The target is Phasin, from Minwuia.

Target sequence: MTKTANPFADFGKMMKDMKAPMFDVDAFMTMQQKNFEAMTTANQLAMDSVRAVFERQVQIAQESVEEAQTAIKSAAEGKTKVDVDEQTTQAKAAMEKASANVRELSEMVSKSQNEIFDVLHKRMLDGIEEAKGQFKLN

Starting minibinder: SVELWKDWIDYLKLLIDLSKKVLKKLLKGIKDTKKEIKKENSKKEKKMLKMKLKMLQISADVVAGQIEQNKDFIKQLKGRIVIQKALSHL

All structures and binding effects described here come from computation, and none has been measured.

## Candidate 1: L4I

Binder L4, early in the first helix, rests against target F117, H121 and M124. With L4I, predicted binding is greatly improved, and this candidate becomes the running best.

I4 exchanges target M124 for L120 as the pose shifts. Binder W5 gains target A42 and I116, and binder Y11 forms a hydrogen bond to target N35, though some other contacts disappear. Isoleucine branches closer to the backbone, which may seat the whole helix better.

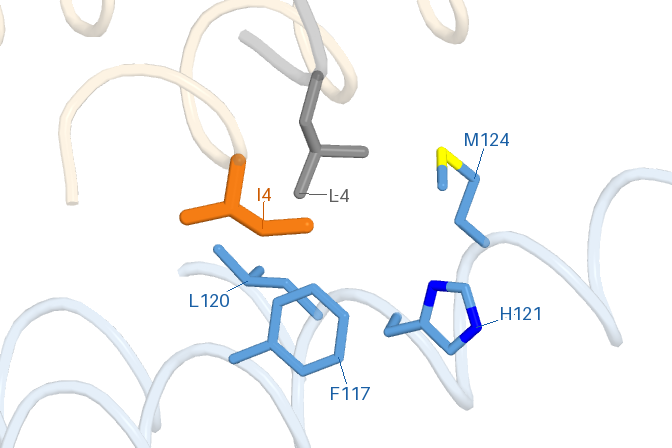
L4I, with the old side chain gray, the new one orange, and target F117, L120, H121 and M124 blue. These views use one predicted model apiece and draw its polar contacts as dashes; a bond that most other predictions lack is treated as absent in the text.

## Candidate 2: I58M

In the binder's second helix, I58M replaces a residue touching target F8. Predicted binding is essentially unchanged, so the running best stands. Methionine keeps that contact, suggesting that either hydrophobic side chain serves.

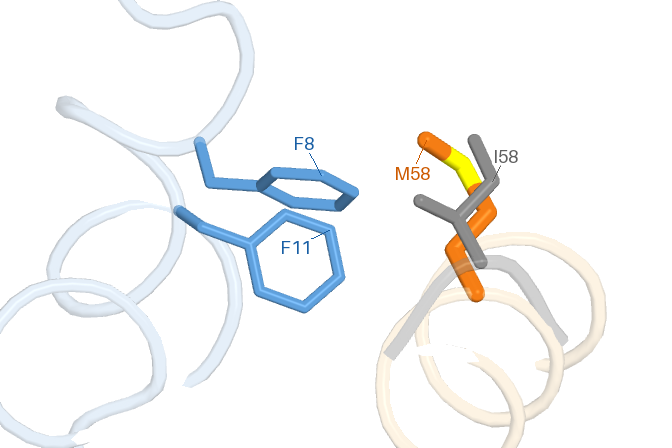
I58M beside target F8 and F11.

## Candidate 3: W8M

W8M removes a first-helix ring that spans target N35, A38, M39, L120, R123 and M124. Predicted binding is reduced.

The binder shifts, and its M8 lies against target F117, L120, H121 and M124, leaving the N35 to M39 stretch. Tryptophan's broad ring probably bridges two helical segments that slender methionine cannot cover together.

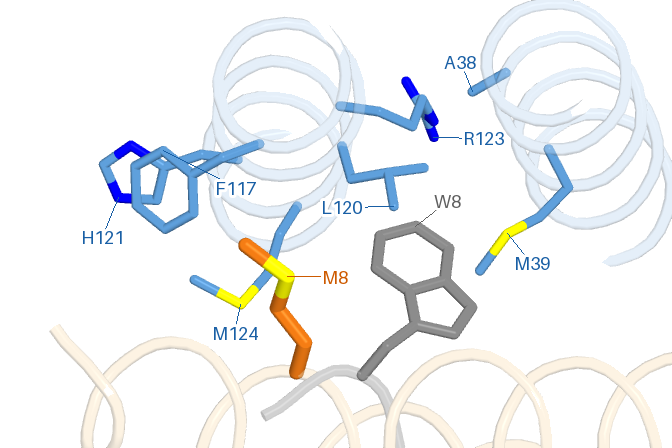
W8M among target A38, M39, F117, L120, H121, R123 and M124.

## Candidate 4: F73I and L77H

On the binder's second helix, F73 touches target F36 and M39, while L77 meets the same methionine. Together, F73I and L77H reduce predicted binding.

Both new residues reach target M39, but position 73 loses target F36. The cost could come from lost aromatic packing, from a polar histidine beside a hydrophobic partner, or from both.

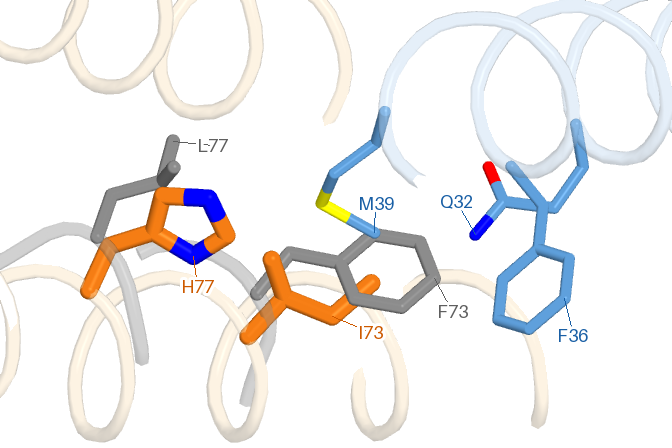
F73I and L77H with target Q32, F36 and M39.

## Candidate 5: W5S

Binder W5 nestles against target A42, I116 and L120, and W5S substitutes a small polar residue. Predicted binding is sharply reduced.

The variant has no reliable modelled pose from which to read contacts. Serine is presumably too short and too polar to cover this hydrophobic patch.

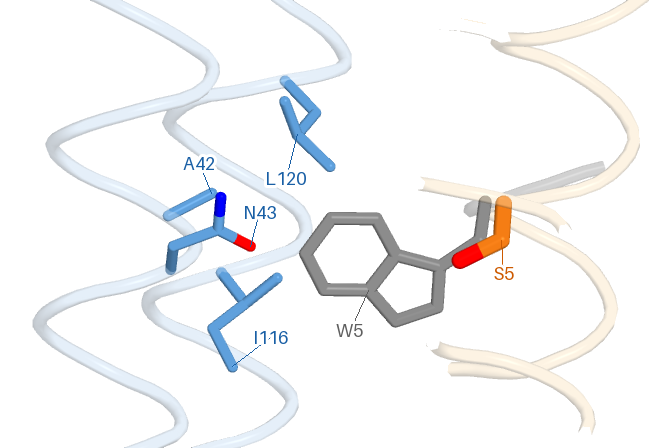
W5S laid onto the earlier design's pose, near target A42, N43, I116 and L120.

## Candidate 6: Y11F

Y11F removes just the hydroxyl from binder Y11, which hydrogen-bonds to target N35 and lies along M124, G127 and I128. The result is greatly reduced predicted binding.

The ring retains target M124, G127 and I128 but loses N35 entirely. That points to the hydrogen bond as an important anchor, one that ring packing alone does not replace.

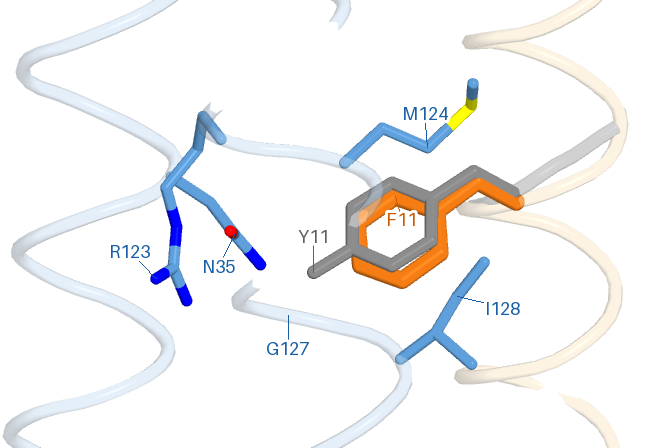
Y11F with target N35, R123, M124, G127 and I128.

## Candidate 7: L18M and L56W

Binder L18 contacts target F135 and L137, and binder L56 contacts target M15. Combining L18M with L56W leaves predicted binding about the same, and neither is kept.

The new methionine meets target A131 and F135, while the tryptophan only grazes target M22. Its extra bulk seems to find little to grip.

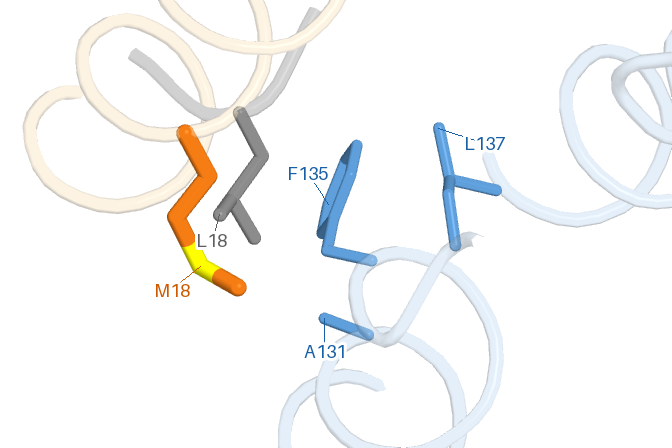
L18M near target A131, F135 and L137.

## Candidate 8: I4V and Q66R

I4V shortens the binder residue touching target F117, L120 and H121, while Q66R puts a charge where glutamine meets target F28 and Q32. Predicted binding is reduced for the pair.

Valine loses target H121. Arginine keeps both neighbours, but binder Q69 loses its hydrogen bond to target Q32. Either thinner packing or disturbed polar contacts could be responsible.

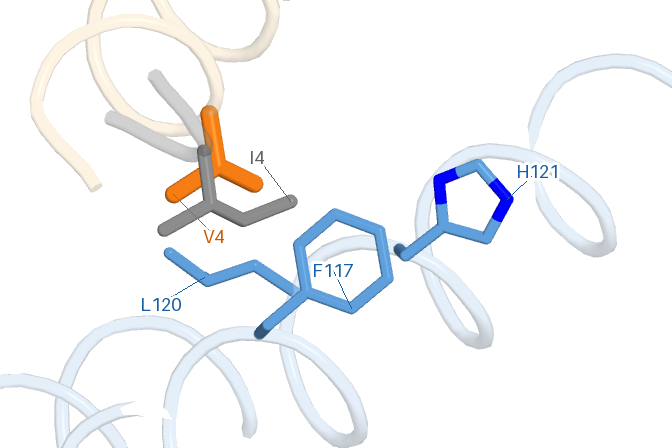
I4V against target F117, L120 and H121.

## Candidate 9: V22E

Binder V22, in the first helix, sits against target F23, a loop residue, and F135. V22E improves predicted binding and joins L4I in the running best.

Glutamate touches the same two rings, perhaps through its methylene groups, and binder V62 gains target V25. That extra contact also appears in candidates 2 and 7 without benefit, so the contacts do not readily explain the gain.

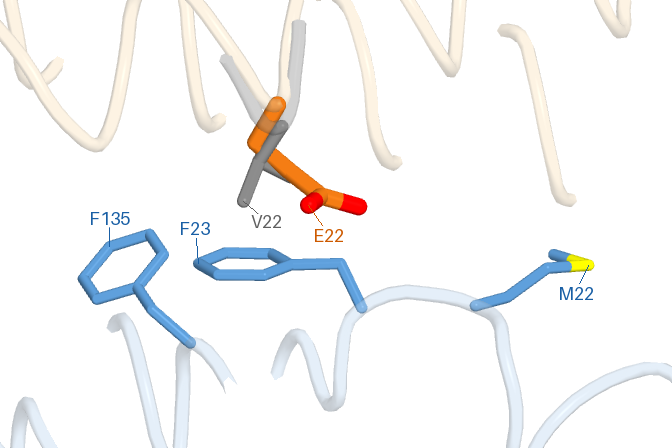
V22E with target M22, F23 and F135.

## Candidate 10: I4L

I4L restores the starting leucine where binder I4 touches target F117, L120 and H121. Against the new running best, predicted binding is reduced.

Leucine trades target H121 for I116. Together with candidate 1, this suggests that shape matters here, since the two residues match in size and are similarly hydrophobic.

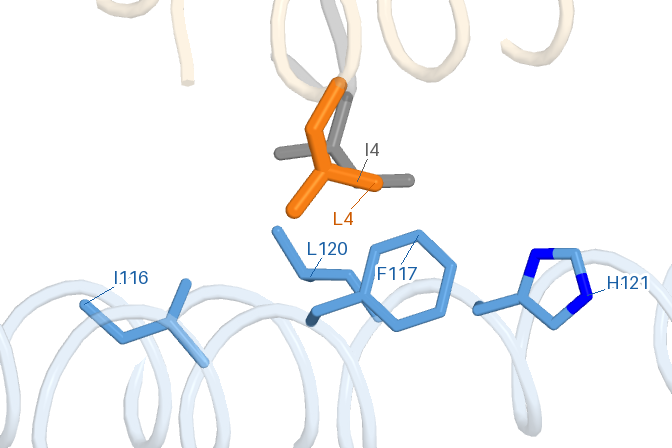
I4L beside target I116, F117, L120 and H121.

## Candidate 11: W8M and Y11T

W8M and Y11T replace two binder rings: W8 spans target N35, A38, M39, L120, R123 and M124, while Y11 links target N35 to M124, G127 and I128. Predicted binding is severely reduced.

No dependable pose emerges. Both bridges between the target segments are probably lost, although threonine's own share is not isolated.

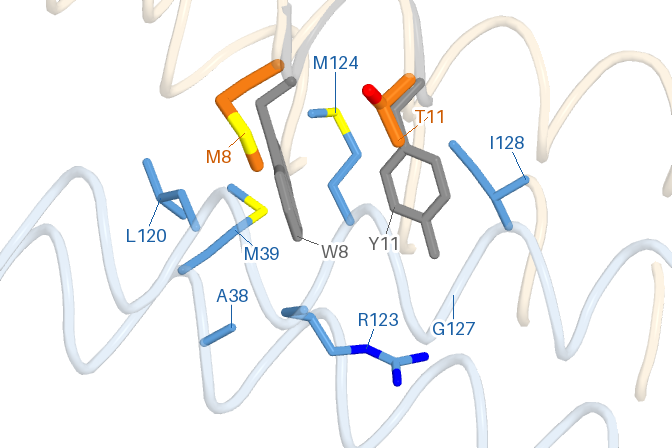
W8M and Y11T laid onto the earlier design's pose, near target M39, L120, M124 and I128.

## Candidate 12: Q66G and L77S

Q66G and L77S shrink two second-helix residues, the first touching target F28 and Q32, the second target M39. Predicted binding is improved, and both mutations enter the running best.

The backbone of binder G66 now hydrogen-bonds to target Q32, while the serine merely brushes M39. Binder W5, L15 and V62 gain target M39, M31 and F28, respectively, though a few other contacts go. Glycine usually destabilizes helices, but less bulk may let the partners settle closer. Neither mutation can take the credit alone.

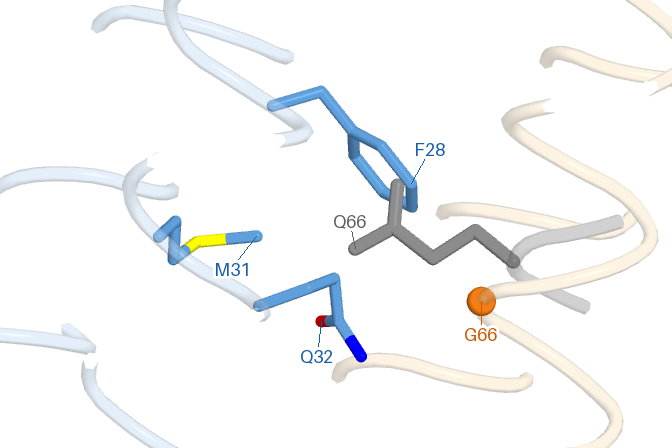
Q66G with target F28, M31 and Q32.

## Candidate 13: V62I and R80N

Binder V62 touches target V25, F28 and M29, while binder R80 hydrogen-bonds to target N43 and leans on A46. With V62I and R80N, predicted binding holds roughly steady, and the running best stays.

Isoleucine keeps the same partners, and asparagine preserves the hydrogen bond while losing target A46. Each apparently does its predecessor's main job.

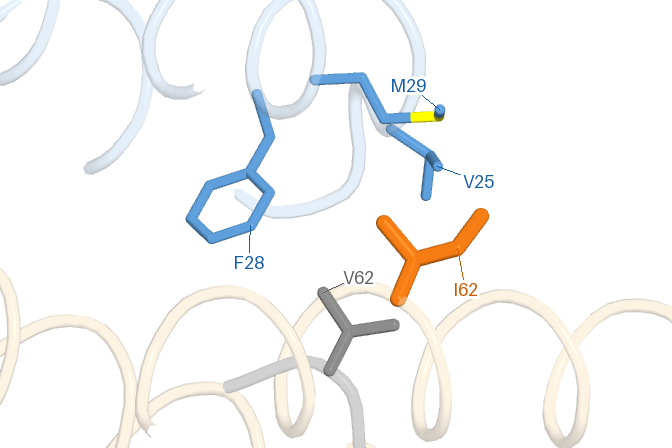
V62I against target V25, F28 and M29.

## Candidate 14: W8M and Y11T

This pair returns in the binder carrying G66 and S77, where W8 still reaches from target N35 and M39 to L120, R123 and M124, and Y11 still bonds to target N35. Once more, predicted binding is greatly reduced.

The binder again cannot be placed with confidence, suggesting that the altered second helix does not compensate for losing these rings.

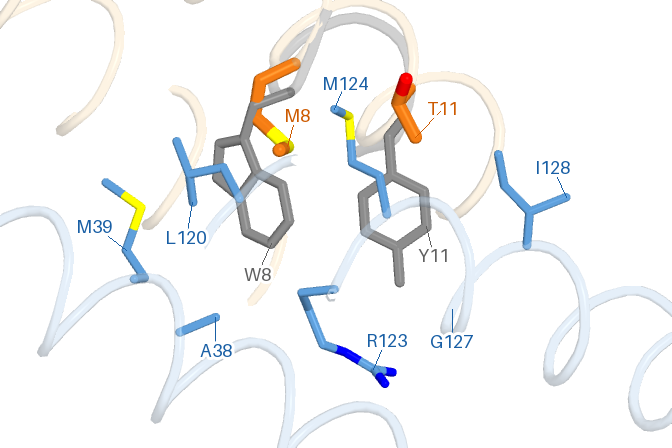
W8M and Y11T laid onto the earlier design's pose, beside target A38, M39, R123, M124 and G127.

## Candidate 15: W5V and G66W

W5V shrinks the binder residue covering target M39, A42, I116 and L120, while G66W adds a large ring where the backbone bonds to target Q32. Together they strongly reduce predicted binding.

Valine scarcely reaches target L120. The new tryptophan meets target F23, F28 and M29 but lacks the backbone bond. Candidate 5 makes the loss of binder W5 a likely cause, and crowding at position 66 may add to it.

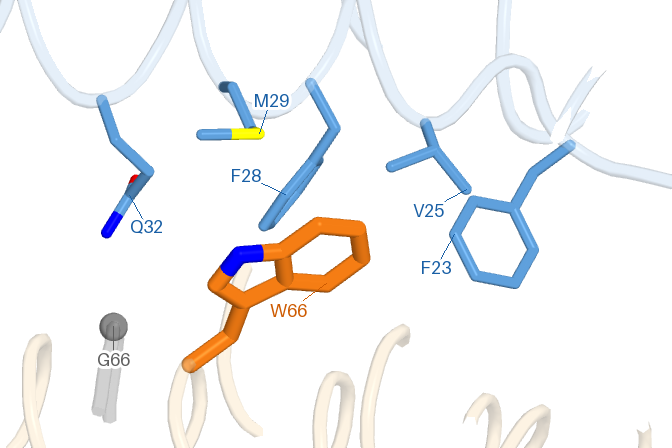
G66W among target F23, V25, F28, M29 and Q32.

## Candidate 16: L18K and S19A

Binder L18 lies against target F135 and L137, and neighbouring S19 lightly touches target F28 and F135. L18K with S19A leaves predicted binding little changed, so neither is carried forward.

Lysine retains target F135, and alanine settles against target F28. As in candidate 7, position 18 seems tolerant, perhaps because each residue tried offers some hydrocarbon to the ring.

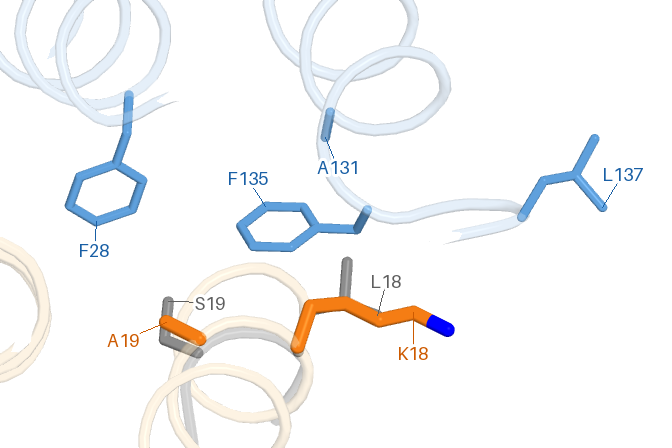
L18K and S19A with target F28, A131, F135 and L137.

## Candidate 17: S77A and S88N

Binder S77 only skims target M39, and binder S88 has no consistent partner. After S77A and S88N, predicted binding is effectively unchanged, and the running best remains.

Alanine makes only faint contact with target M39, as does asparagine with target V109, so both probably contribute little.

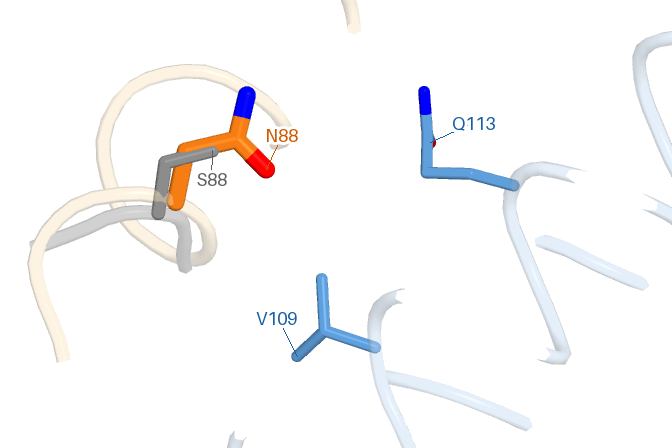
S88N near target V109 and Q113.

## What the predictions favor

The best design overall is candidate 12, carrying L4I, V22E, Q66G and L77S. Its predicted binding is greatly improved over the start, and its interface is modelled with confidence.

Final sequence: SVEIWKDWIDYLKLLIDLSKKELKKLLKGIKDTKKEIKKENSKKEKKMLKMKLKMLQISADVVAGGIEQNKDFIKQSKGRIVIQKALSHL

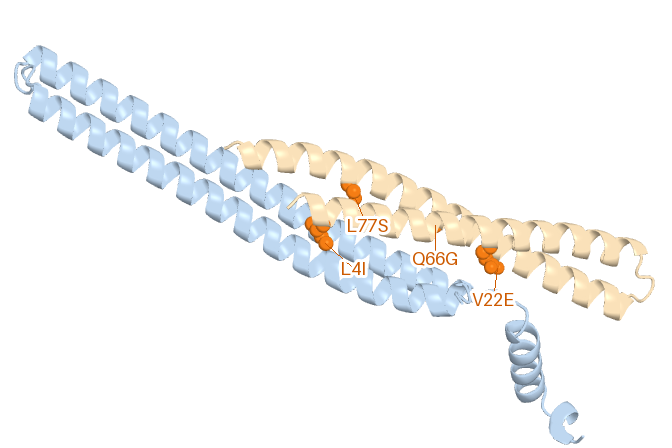
The final complex, with the target pale blue, the binder pale orange, and side chains that differ from the start as orange spheres.

On the binder's first helix, the predictions favor isoleucine at 4 against target F117, L120 and H121, and tryptophans at 5 and 8 bridging the helical segments around target M39 and L120. They also favor tyrosine at 11, with its hydroxyl bonded to target N35. Glutamate is preferred to valine at 22, for unclear reasons.

On the second helix, they favor small residues at 66 and 77, tested as a pair. Hydrophobic side chains at 62 and 73 cover the regions around target F28 and F36, while binder Q69 and N70 hydrogen-bond to target Q32, and binder Q76 and R80 to target N43. Of these polar residues, only R80 is varied here.

Binder positions 18, 58, 62 and 80 appear to allow some variation. The changes to avoid are shrinking either first-helix tryptophan, removing the hydroxyl at 11 and returning to leucine at 4. With less certainty, because the evidence comes from paired mutations, the predictions also disfavor bulk at 66 and losing the ring at 73.